Interface mutations in a minibinder against a DUF7674 domain-containing protein

Target, a DUF7674 domain-containing protein from Bacteroidota (possibly a single domain of it): MISQYEVPGLIQDEFPQLTSQLHTSKTALDVYKSVQCFAGFTKEAVKEHNFSLSKKCFKLAEKLYNNGDLILKSVIENNFIYTFSSYMSGSKSDIILIKSIIPTAFYAIYLKQVMQSGC

Starting binder, a 73-residue minibinder: SNMVDIVAAFLSKHVDKAERLAKEGKSAESIQTLEELIAILEDPSFREAKGDDMTDHDLDIIVSSVKQLIAEN

Predicted complex (target, then binder):
């Protein structure tokens, strides 16, 4: 099971270019800040239509979610999956990209969030 | 949603196959797989059949992104 304290390191290992943005103070805020940074990086990859990079991002997010503790699962839901609405309201090419690579479980969670927001 | 889902399925299938081939060291076959996807998306019959679900510009962006993926690998 992935501890919330491992998250900055796991993101840095996969995406070394984020190292300067991923600081660890060994606090509960580290996982929140790290996932927000990662979600922004993922959004940019999607907006650039970078299929390879976007797919790597979703694979890491799925790994963190499936193997994460309850805190990490909640952080992924609220700070990574929640940002899908900014993709899905965009161009058809953005929607096509995310639908082609999004894990089924993530899409289900996203739809639940949309339904609960009264959209 | 039909054509968006269809294109997303084509993209997912071909990109996954190309990635597996590249990891196996079969670079030429990986590139050929992505070129087959481009041929599907540029097919005039396919472009006509999409109707109002998306524009030709939407597909051109996807094709350009696949071509860039080929060039980067």
């Amino acid at each position: 099971m992935i501890s919330q304290y491992e998250v900055p390191g796991l993101i840095q290992d996969e995406f070394p270019q984020l190292t300067s943005q991923l600081h660890t103070s060994k606090t509960a805020l580290d996982v929140y800040k790290s996932v927000q940074c990662f979600a922004g990086f993922t959004k940019e990859a999607v907006k650039e239509h970078n299929f390879s990079l976007s797919k790597k991002c979703f694979k890491l997010a799925e790994k963190l979610y499936n193997n994460g503790d309850l805190i990490l699962k909640s952080v992924i839901e609220n700070n990574f999956i929640y940002t899908f609405s900014s993709y899905m309201s965009g161009s058809k090419s953005d929607i096509i990209l995310i639908k082609s690579i999004i894990p089924t479980a993530f899409y289900a969670i996203y739809l639940k969030q949309v339904m609960q927001s009264g959209c | 949603s039909n054509m968006v889902d269809i294109v997303a399925a084509f993209l997912s299938k071909h990109v996954d196959k190309a990635e597996r081939l590249a990891k196996e060291g079969k670079s030429a076959e990986s590139i050929q797989t992505l070129e087959e996807l481009i041929a599907i998306l540029e097919d005039p019959s396919f472009r006509e059949a999409k109707g109002d679900d998306m524009t030709d510009h939407d597909l051109d962006i996807i094709v350009s992104s696949v071509k860039q993926l080929i060039a980067e690998n």

The site is largely helical, with the target's hydrophobic Phe51 and Ile96 set among lysines, serines and the loop residue His49. Binder helix 1 lays Val4, Val7 and Ala8 against target Ile96, and Leu11 and Val15 against target Phe51, while its Asp5, Asp16 and Glu19 pair with target Lys99, Lys55 and Lys59, respectively. A binder loop carrying Asp53 and Met54 meets target Lys92, and binder helix 4 runs from there to target His49 and Phe51. All structures and effects on binding described here come from computation, and none has been measured. Each round mutates the best design so far, called the parent.

In round 1, following A8G/E19Y, the complex with the target is predicted to be less stable. In the parent, binder Ala8 nestles against target Ile96, Lys99 and Ser100, and binder Glu19 forms a salt bridge with target Lys59. The variant cannot be placed reliably. Glycine removes a packing methyl group and tends to loosen a helix, while tyrosine removes the charge, so either could be responsible.

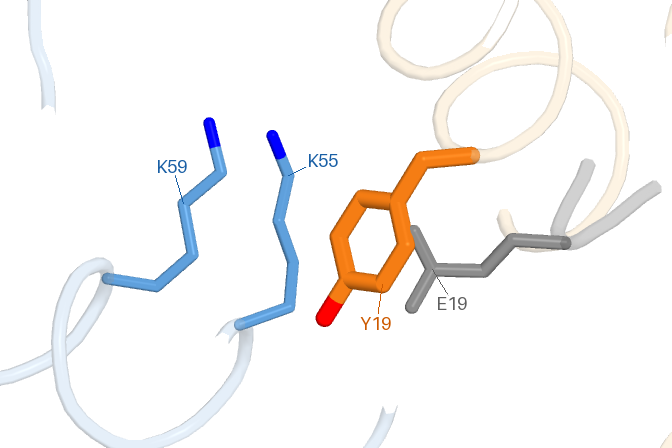
Binder mutation E19Y beside target Lys55 and Lys59, with the old side chain in gray, the new one in orange and target residues in blue. The close-ups each come from a single predicted structure, whose polar contacts are dashed; the text goes by what most predictions agree on, which may be fewer bonds.

The V4I/E19Y variant of round 2 may well bind the target less tightly than the parent, according to the prediction. Binder Val4, early in helix 1, rests on target Lys92 and Ile96, and no dependable pose shows how isoleucine would sit there. Its extra carbon may crowd the contact, but the renewed loss of the acid facing target Lys59 is also a plausible cause.

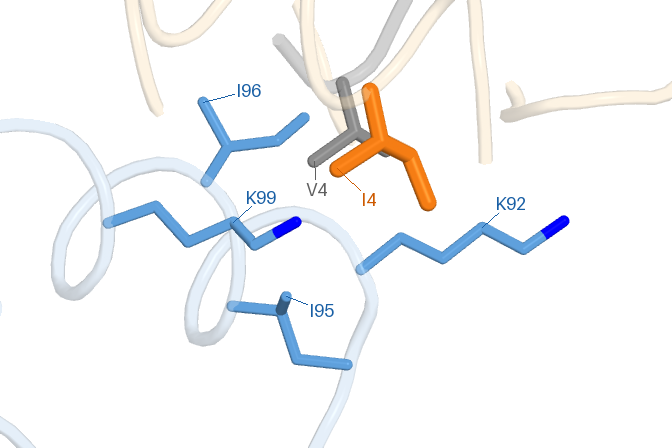
Binder mutation V4I with target Lys92, Ile95, Ile96 and Lys99.

In round 3, E19P/S65Q in the binder, when compared with the parent, produces looser predicted binding. Binder Ser65 in helix 4 hydrogen-bonds to the backbone of target His49 and touches Phe51, whereas the variant's contacts are uncertain. Glutamine may be too long to reproduce that bond, and proline both removes the charge at position 19 and is liable to distort helix 1.

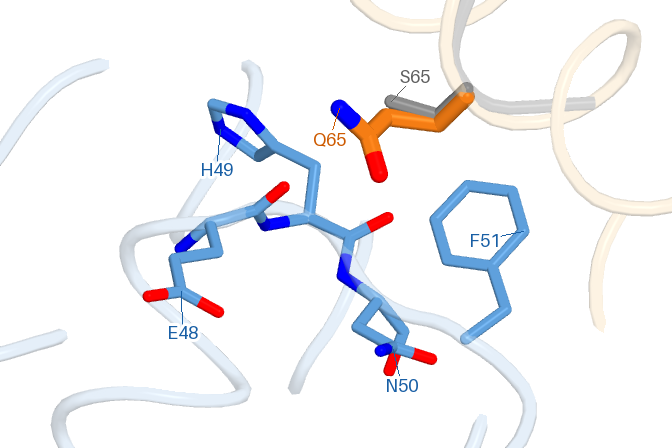
Binder mutation S65Q, overlaid on the parent's pose, with target Glu48, His49, Asn50 and Phe51.

In round 4, L11F/D53M makes computed binding weaker. Binder Leu11 fits against target Phe51 and Ser100, and the loop residue Asp53 has a backbone hydrogen bond with target Lys92. No convincing bound arrangement emerges for the variant. A rigid ring may not fit the space that leucine fills, and methionine withdraws a negative charge from beside a lysine.

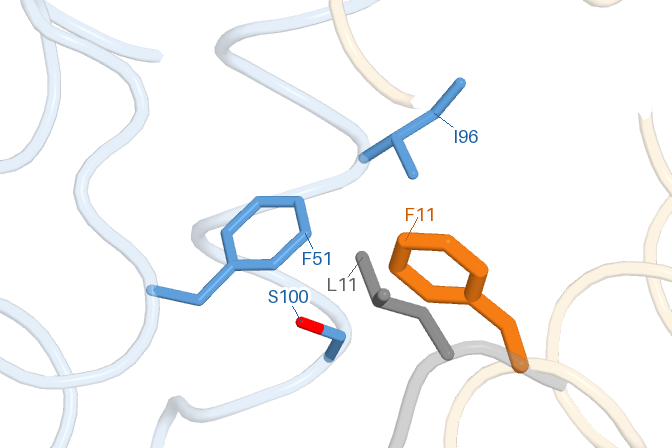
Binder mutation L11F, superimposed on the parent's pose, with target Phe51, Ile96 and Ser100.

Following S12A/E19K in round 5, the modelled complex is less stable. Binder Ser12 in helix 1 hydrogen-bonds to the backbone of target Ser100, and alanine has no hydroxyl to offer. Lysine at binder position 19 would put a like charge near target Lys59. Both are reasonable liabilities, although the variant's placement is too doubtful to confirm either.

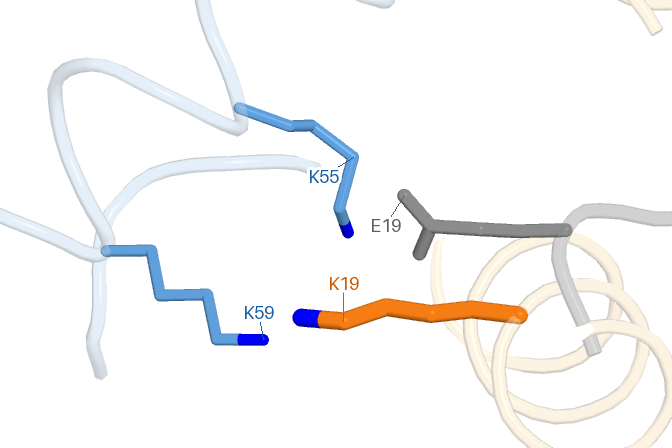
Binder mutation E19K with target Lys55 and Lys59.

In round 6, the D53E/D58L variant is expected to bind less tightly than the parent. Binder Asp53 in the loop and Asp58 in helix 4 both contact target Lys92, but where their replacements lie is unresolved. Glutamate keeps the charge on a longer arm, while leucine exchanges an acid for hydrophobic bulk that may suit this polar part of the site poorly.

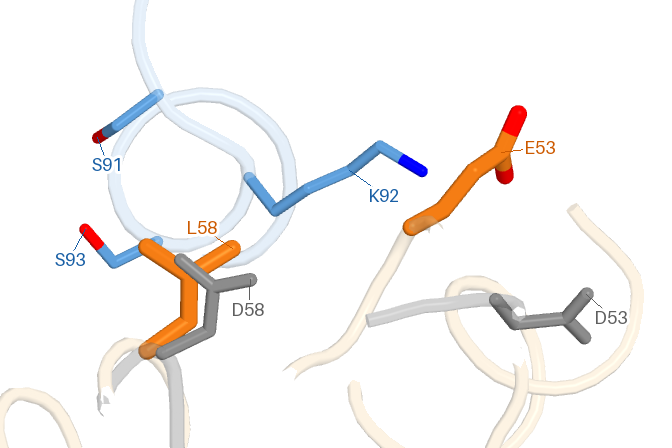
Binder mutations D58L and D53E, laid onto the parent's pose, with target Ser91, Lys92 and Ser93.

Compared with the parent, V4Q/M54W in round 7 produces looser modelled binding. Binder Val4 and Met54 both lean on target Lys92 and Ile96, one from helix 1 and the other from the loop. The variant lacks a trustworthy pose. A polar amide may be a poor partner for target Ile96, and tryptophan may be too large for the space beside it.

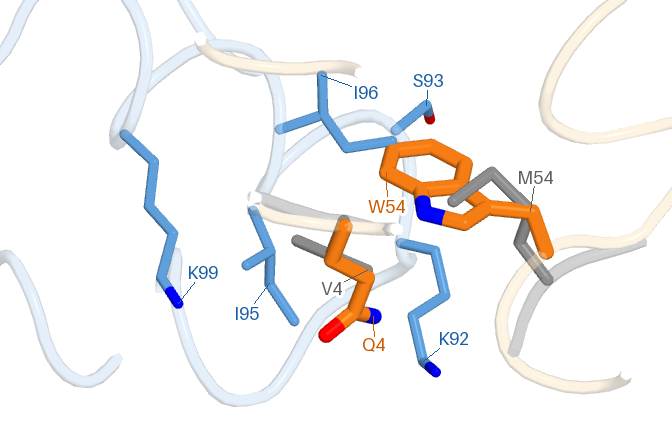
Binder mutations V4Q and M54W, overlaid on the parent's pose, with target Lys92, Ser93, Ile95, Ile96 and Lys99.

In round 8, M54V makes predicted binding stronger. Where methionine touches both target Lys92 and Ile96, binder Val54 touches only Ile96, and its neighbor Asp53 gains a salt bridge with target Lys92. The shorter side chain plausibly preserves the useful hydrophobic contact while leaving the lysine free to pair with the acid. This variant becomes the parent.

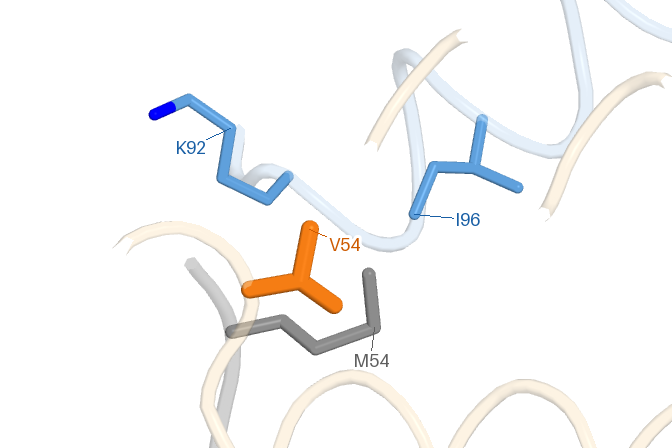
Binder mutation M54V with target Lys92 and Ile96.

Following V4I/D58E in round 9, the complex is computed to be less stable. In the new parent, binder Val4 contacts target Ile96, and binder Asp58 lies against target Lys92 and Ser93. Each mutation adds just one carbon without changing chemical character, yet the variant cannot be positioned with confidence. This suggests that size matters at one or both positions.

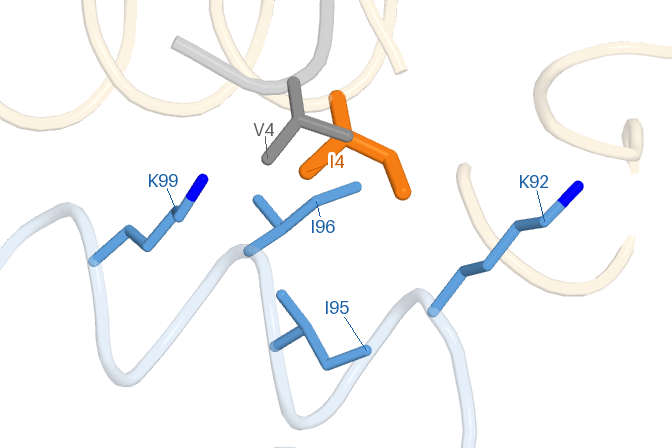
Binder mutation V4I near target Lys92, Ile95, Ile96 and Lys99.

The A8F/I62V variant of round 10 is predicted to bind far less tightly than the parent. Binder Ala8 sits against target Lys99 and Ser100, and binder Ile62 in helix 4 covers target Ser93 and Ile96. The variant's geometry is uncertain, but a phenyl ring at position 8 could hold helix 1 away from the target, while valine could thin the packing on Ile96.

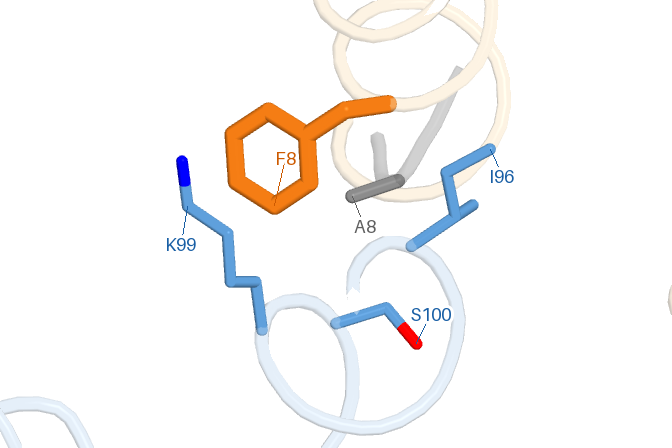
Binder mutation A8F with target Ile96, Lys99 and Ser100.

In round 11, D58E in the binder produces looser predicted binding than the parent shows. Binder Asp58 touches target Lys92 and Ser93, whereas Glu58 retains only Lys92. Because the charge is unchanged and nothing else is mutated, the likely cause is length, with the shorter acid fitting this spot more closely.

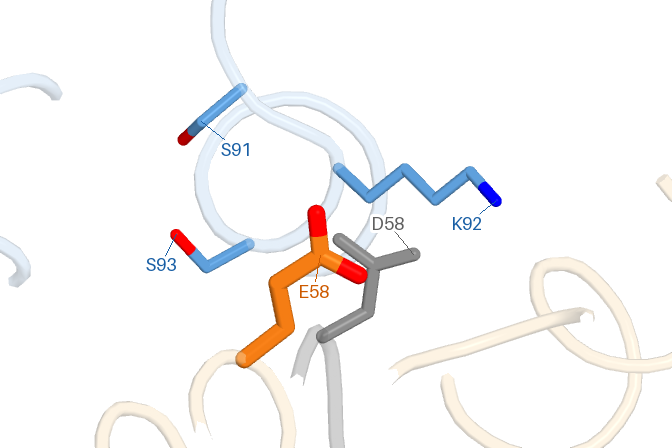
Binder mutation D58E with target Ser91, Lys92 and Ser93.

In round 12, V7L/D53T makes modelled binding weaker. Binder Val7 abuts target Ile96, and binder Asp53 holds the salt bridge to target Lys92 that appears with M54V. Threonine cannot supply that charge, and leucine changes the shape presented to Ile96. Either might account for the decline, and there is no reliable structure of the variant to consult.

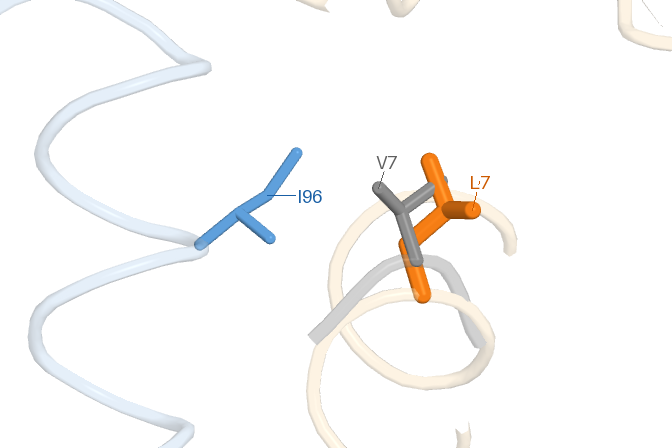
Binder mutation V7L with target Ile96.

Following V15S in round 13, the complex is predicted to be about equally stable. Binder Ser15 still touches target Phe51, as valine does, and binder Glu72 in helix 4 gains a hydrogen bond to target Ser52. Position 15 thus appears not to require a hydrophobic side chain. With no clear gain, the parent stays as it is.

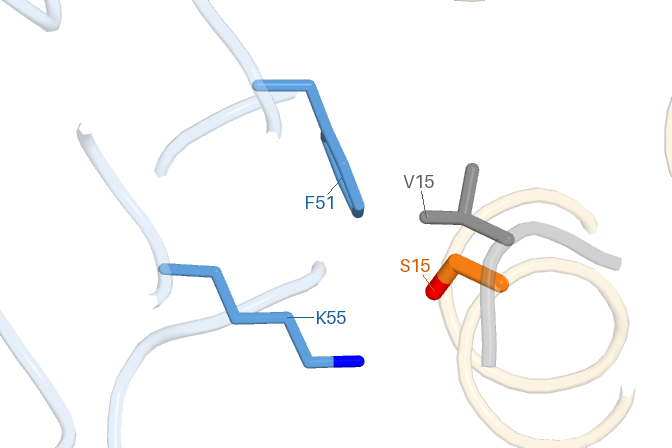
Binder mutation V15S with target Phe51 and Lys55.

In round 14, the S27T/S65I variant may well bind more tightly than the parent, as modelled. In this parent, binder Ser65 only grazes target His49, Phe51 and Leu97, whereas Ile65 settles against His49 and Phe51. Elsewhere, binder Val4 reaches target Ile95, binder Glu19 meets target Lys55, and binder Glu72 hydrogen-bonds to target Ser52. Binder position 27 in helix 2 makes no lasting target contact before or after. Fuller nonpolar packing against the two rings is therefore an attractive explanation, although the mutations are not tested separately. Both are carried forward.

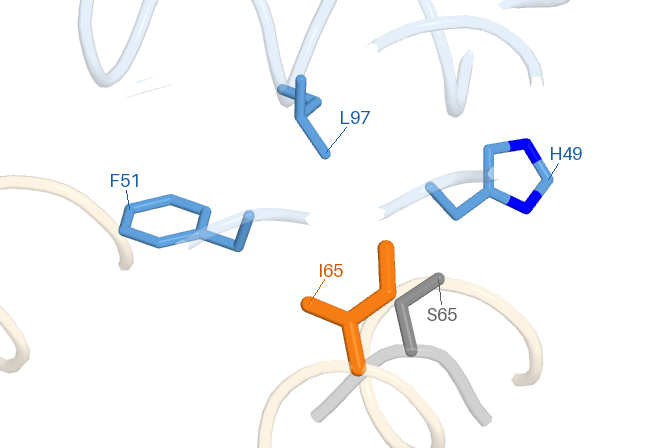
Binder mutation S65I with target His49, Phe51 and Leu97.

Relative to this parent, D5E/D58Q in round 15 produces much looser computed binding. Binder Asp5 forms a salt bridge with target Lys99, and binder Asp58 lies against target Lys92. The variant has no well-defined placement. Both side chains grow longer and position 58 also loses its charge, which could upset the fit to either lysine.

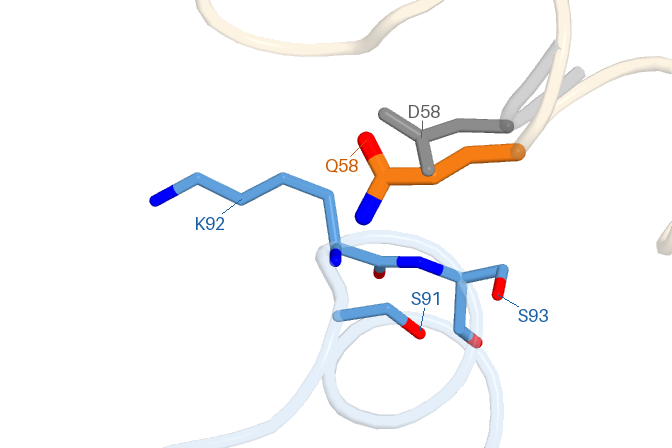
Binder mutation D58Q, superimposed on the parent's pose, with target Ser91, Lys92 and Ser93.

In round 16, V15S/E36Q makes predicted binding stronger. Binder position 15 touches target Phe51 as either valine or serine, position 36 in helix 2 has no persistent target contact in either form, and binder Glu19 loses its packing against target Lys55. These contacts do not explain the gain. V15S alone is roughly neutral on an earlier parent, so the benefit could come from E36Q, from the pairing or from the changed background. Both mutations enter the parent.

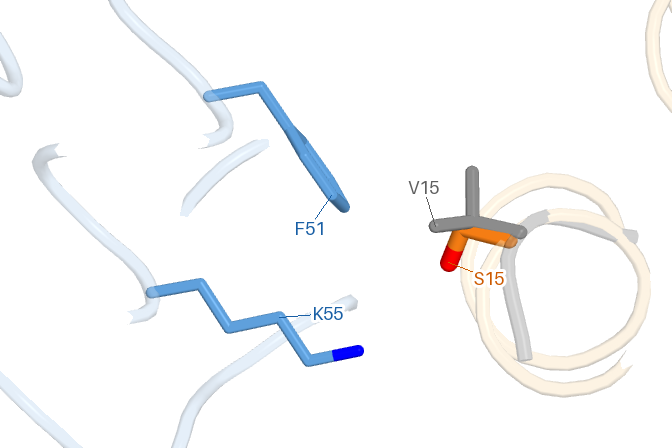
Binder mutation V15S beside target Phe51 and Lys55.

Following D58E in round 17, the modelled complex is far less stable. Binder Asp58 contacts target Lys92 in the parent, and with glutamate the binder can no longer be placed reliably. The direction agrees with round 11, reinforcing the inference that keeping the charge at this position does not make up for extra length.

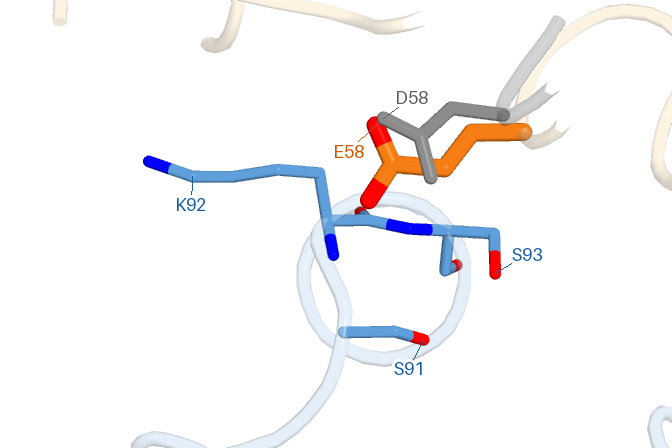
Binder mutation D58E, laid onto the parent's pose, with target Ser91, Lys92 and Ser93.

In round 18, the V4I/D58E variant is expected to bind far less tightly than the parent. Binder Ile4 keeps valine's contacts with target Lys92 and Ile96, and binder Glu58 still touches target Lys92, so the contacts alone do not account for the loss. D58E by itself is strongly unfavorable on the same parent and may be sufficient, leaving the effect of V4I unresolved.

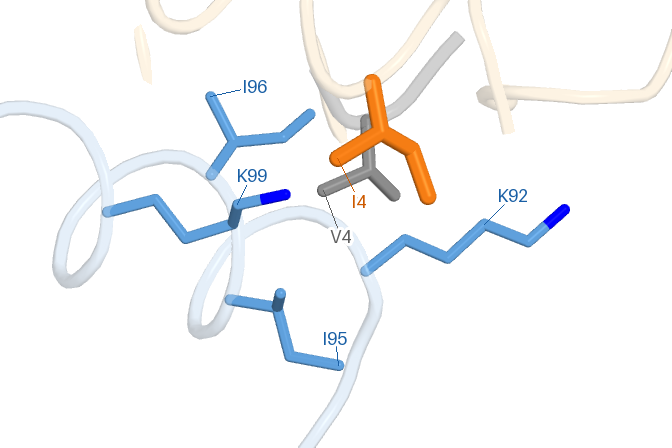
Binder mutation V4I alongside target Lys92, Ile95, Ile96 and Lys99.

The best design overall is that of round 16, carrying V15S/S27T/E36Q/M54V/S65I. It is predicted to bind far better than the starting design, and its interface is modelled with confidence.

Its sequence is: SNMVDIVAAFLSKHSDKAERLAKEGKTAESIQTLEQLIAILEDPSFREAKGDDVTDHDLDIIVSIVKQLIAEN

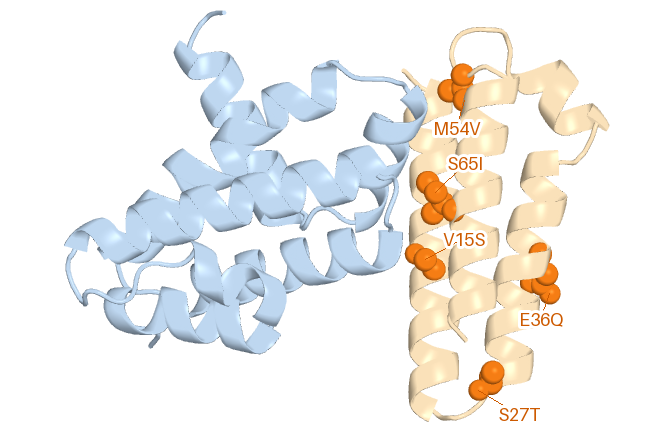
The whole final complex, with the target in pale blue, the binder in pale orange and the side chains that differ from the start as orange spheres.

The predictions favor a binder that covers two hydrophobic spots with aliphatic side chains of modest size. Target Ile96 is met by binder Val4, Val7, Ala8, Val54 and Ile62, with valine preferred to methionine at position 54. Target Phe51 is met by binder Leu11, Ile65 and Leu69, with a small serine acceptable at position 15, while binder Ile61 spans target His49 and Ser93. Around this packing, the favored design matches lysines with acids: binder Asp5 with target Lys99, binder Asp16 and Glu19 with target Lys55, and binder Asp53 with target Lys92, against which the short Asp58 also rests. Binder Ser12 and Glu72 add hydrogen bonds to the target's Ser100 backbone and to its Ser52, respectively.

The change that the predictions most clearly discourage is lengthening binder Asp58 to glutamate, and every variant that replaces this aspartate fares worse. They also lean against aromatic bulk at binder positions 8, 11 and 54, larger side chains at positions 4 and 7, and removal of the acids at positions 19 and 53, although these cautions rest on paired mutations whose individual effects remain unknown.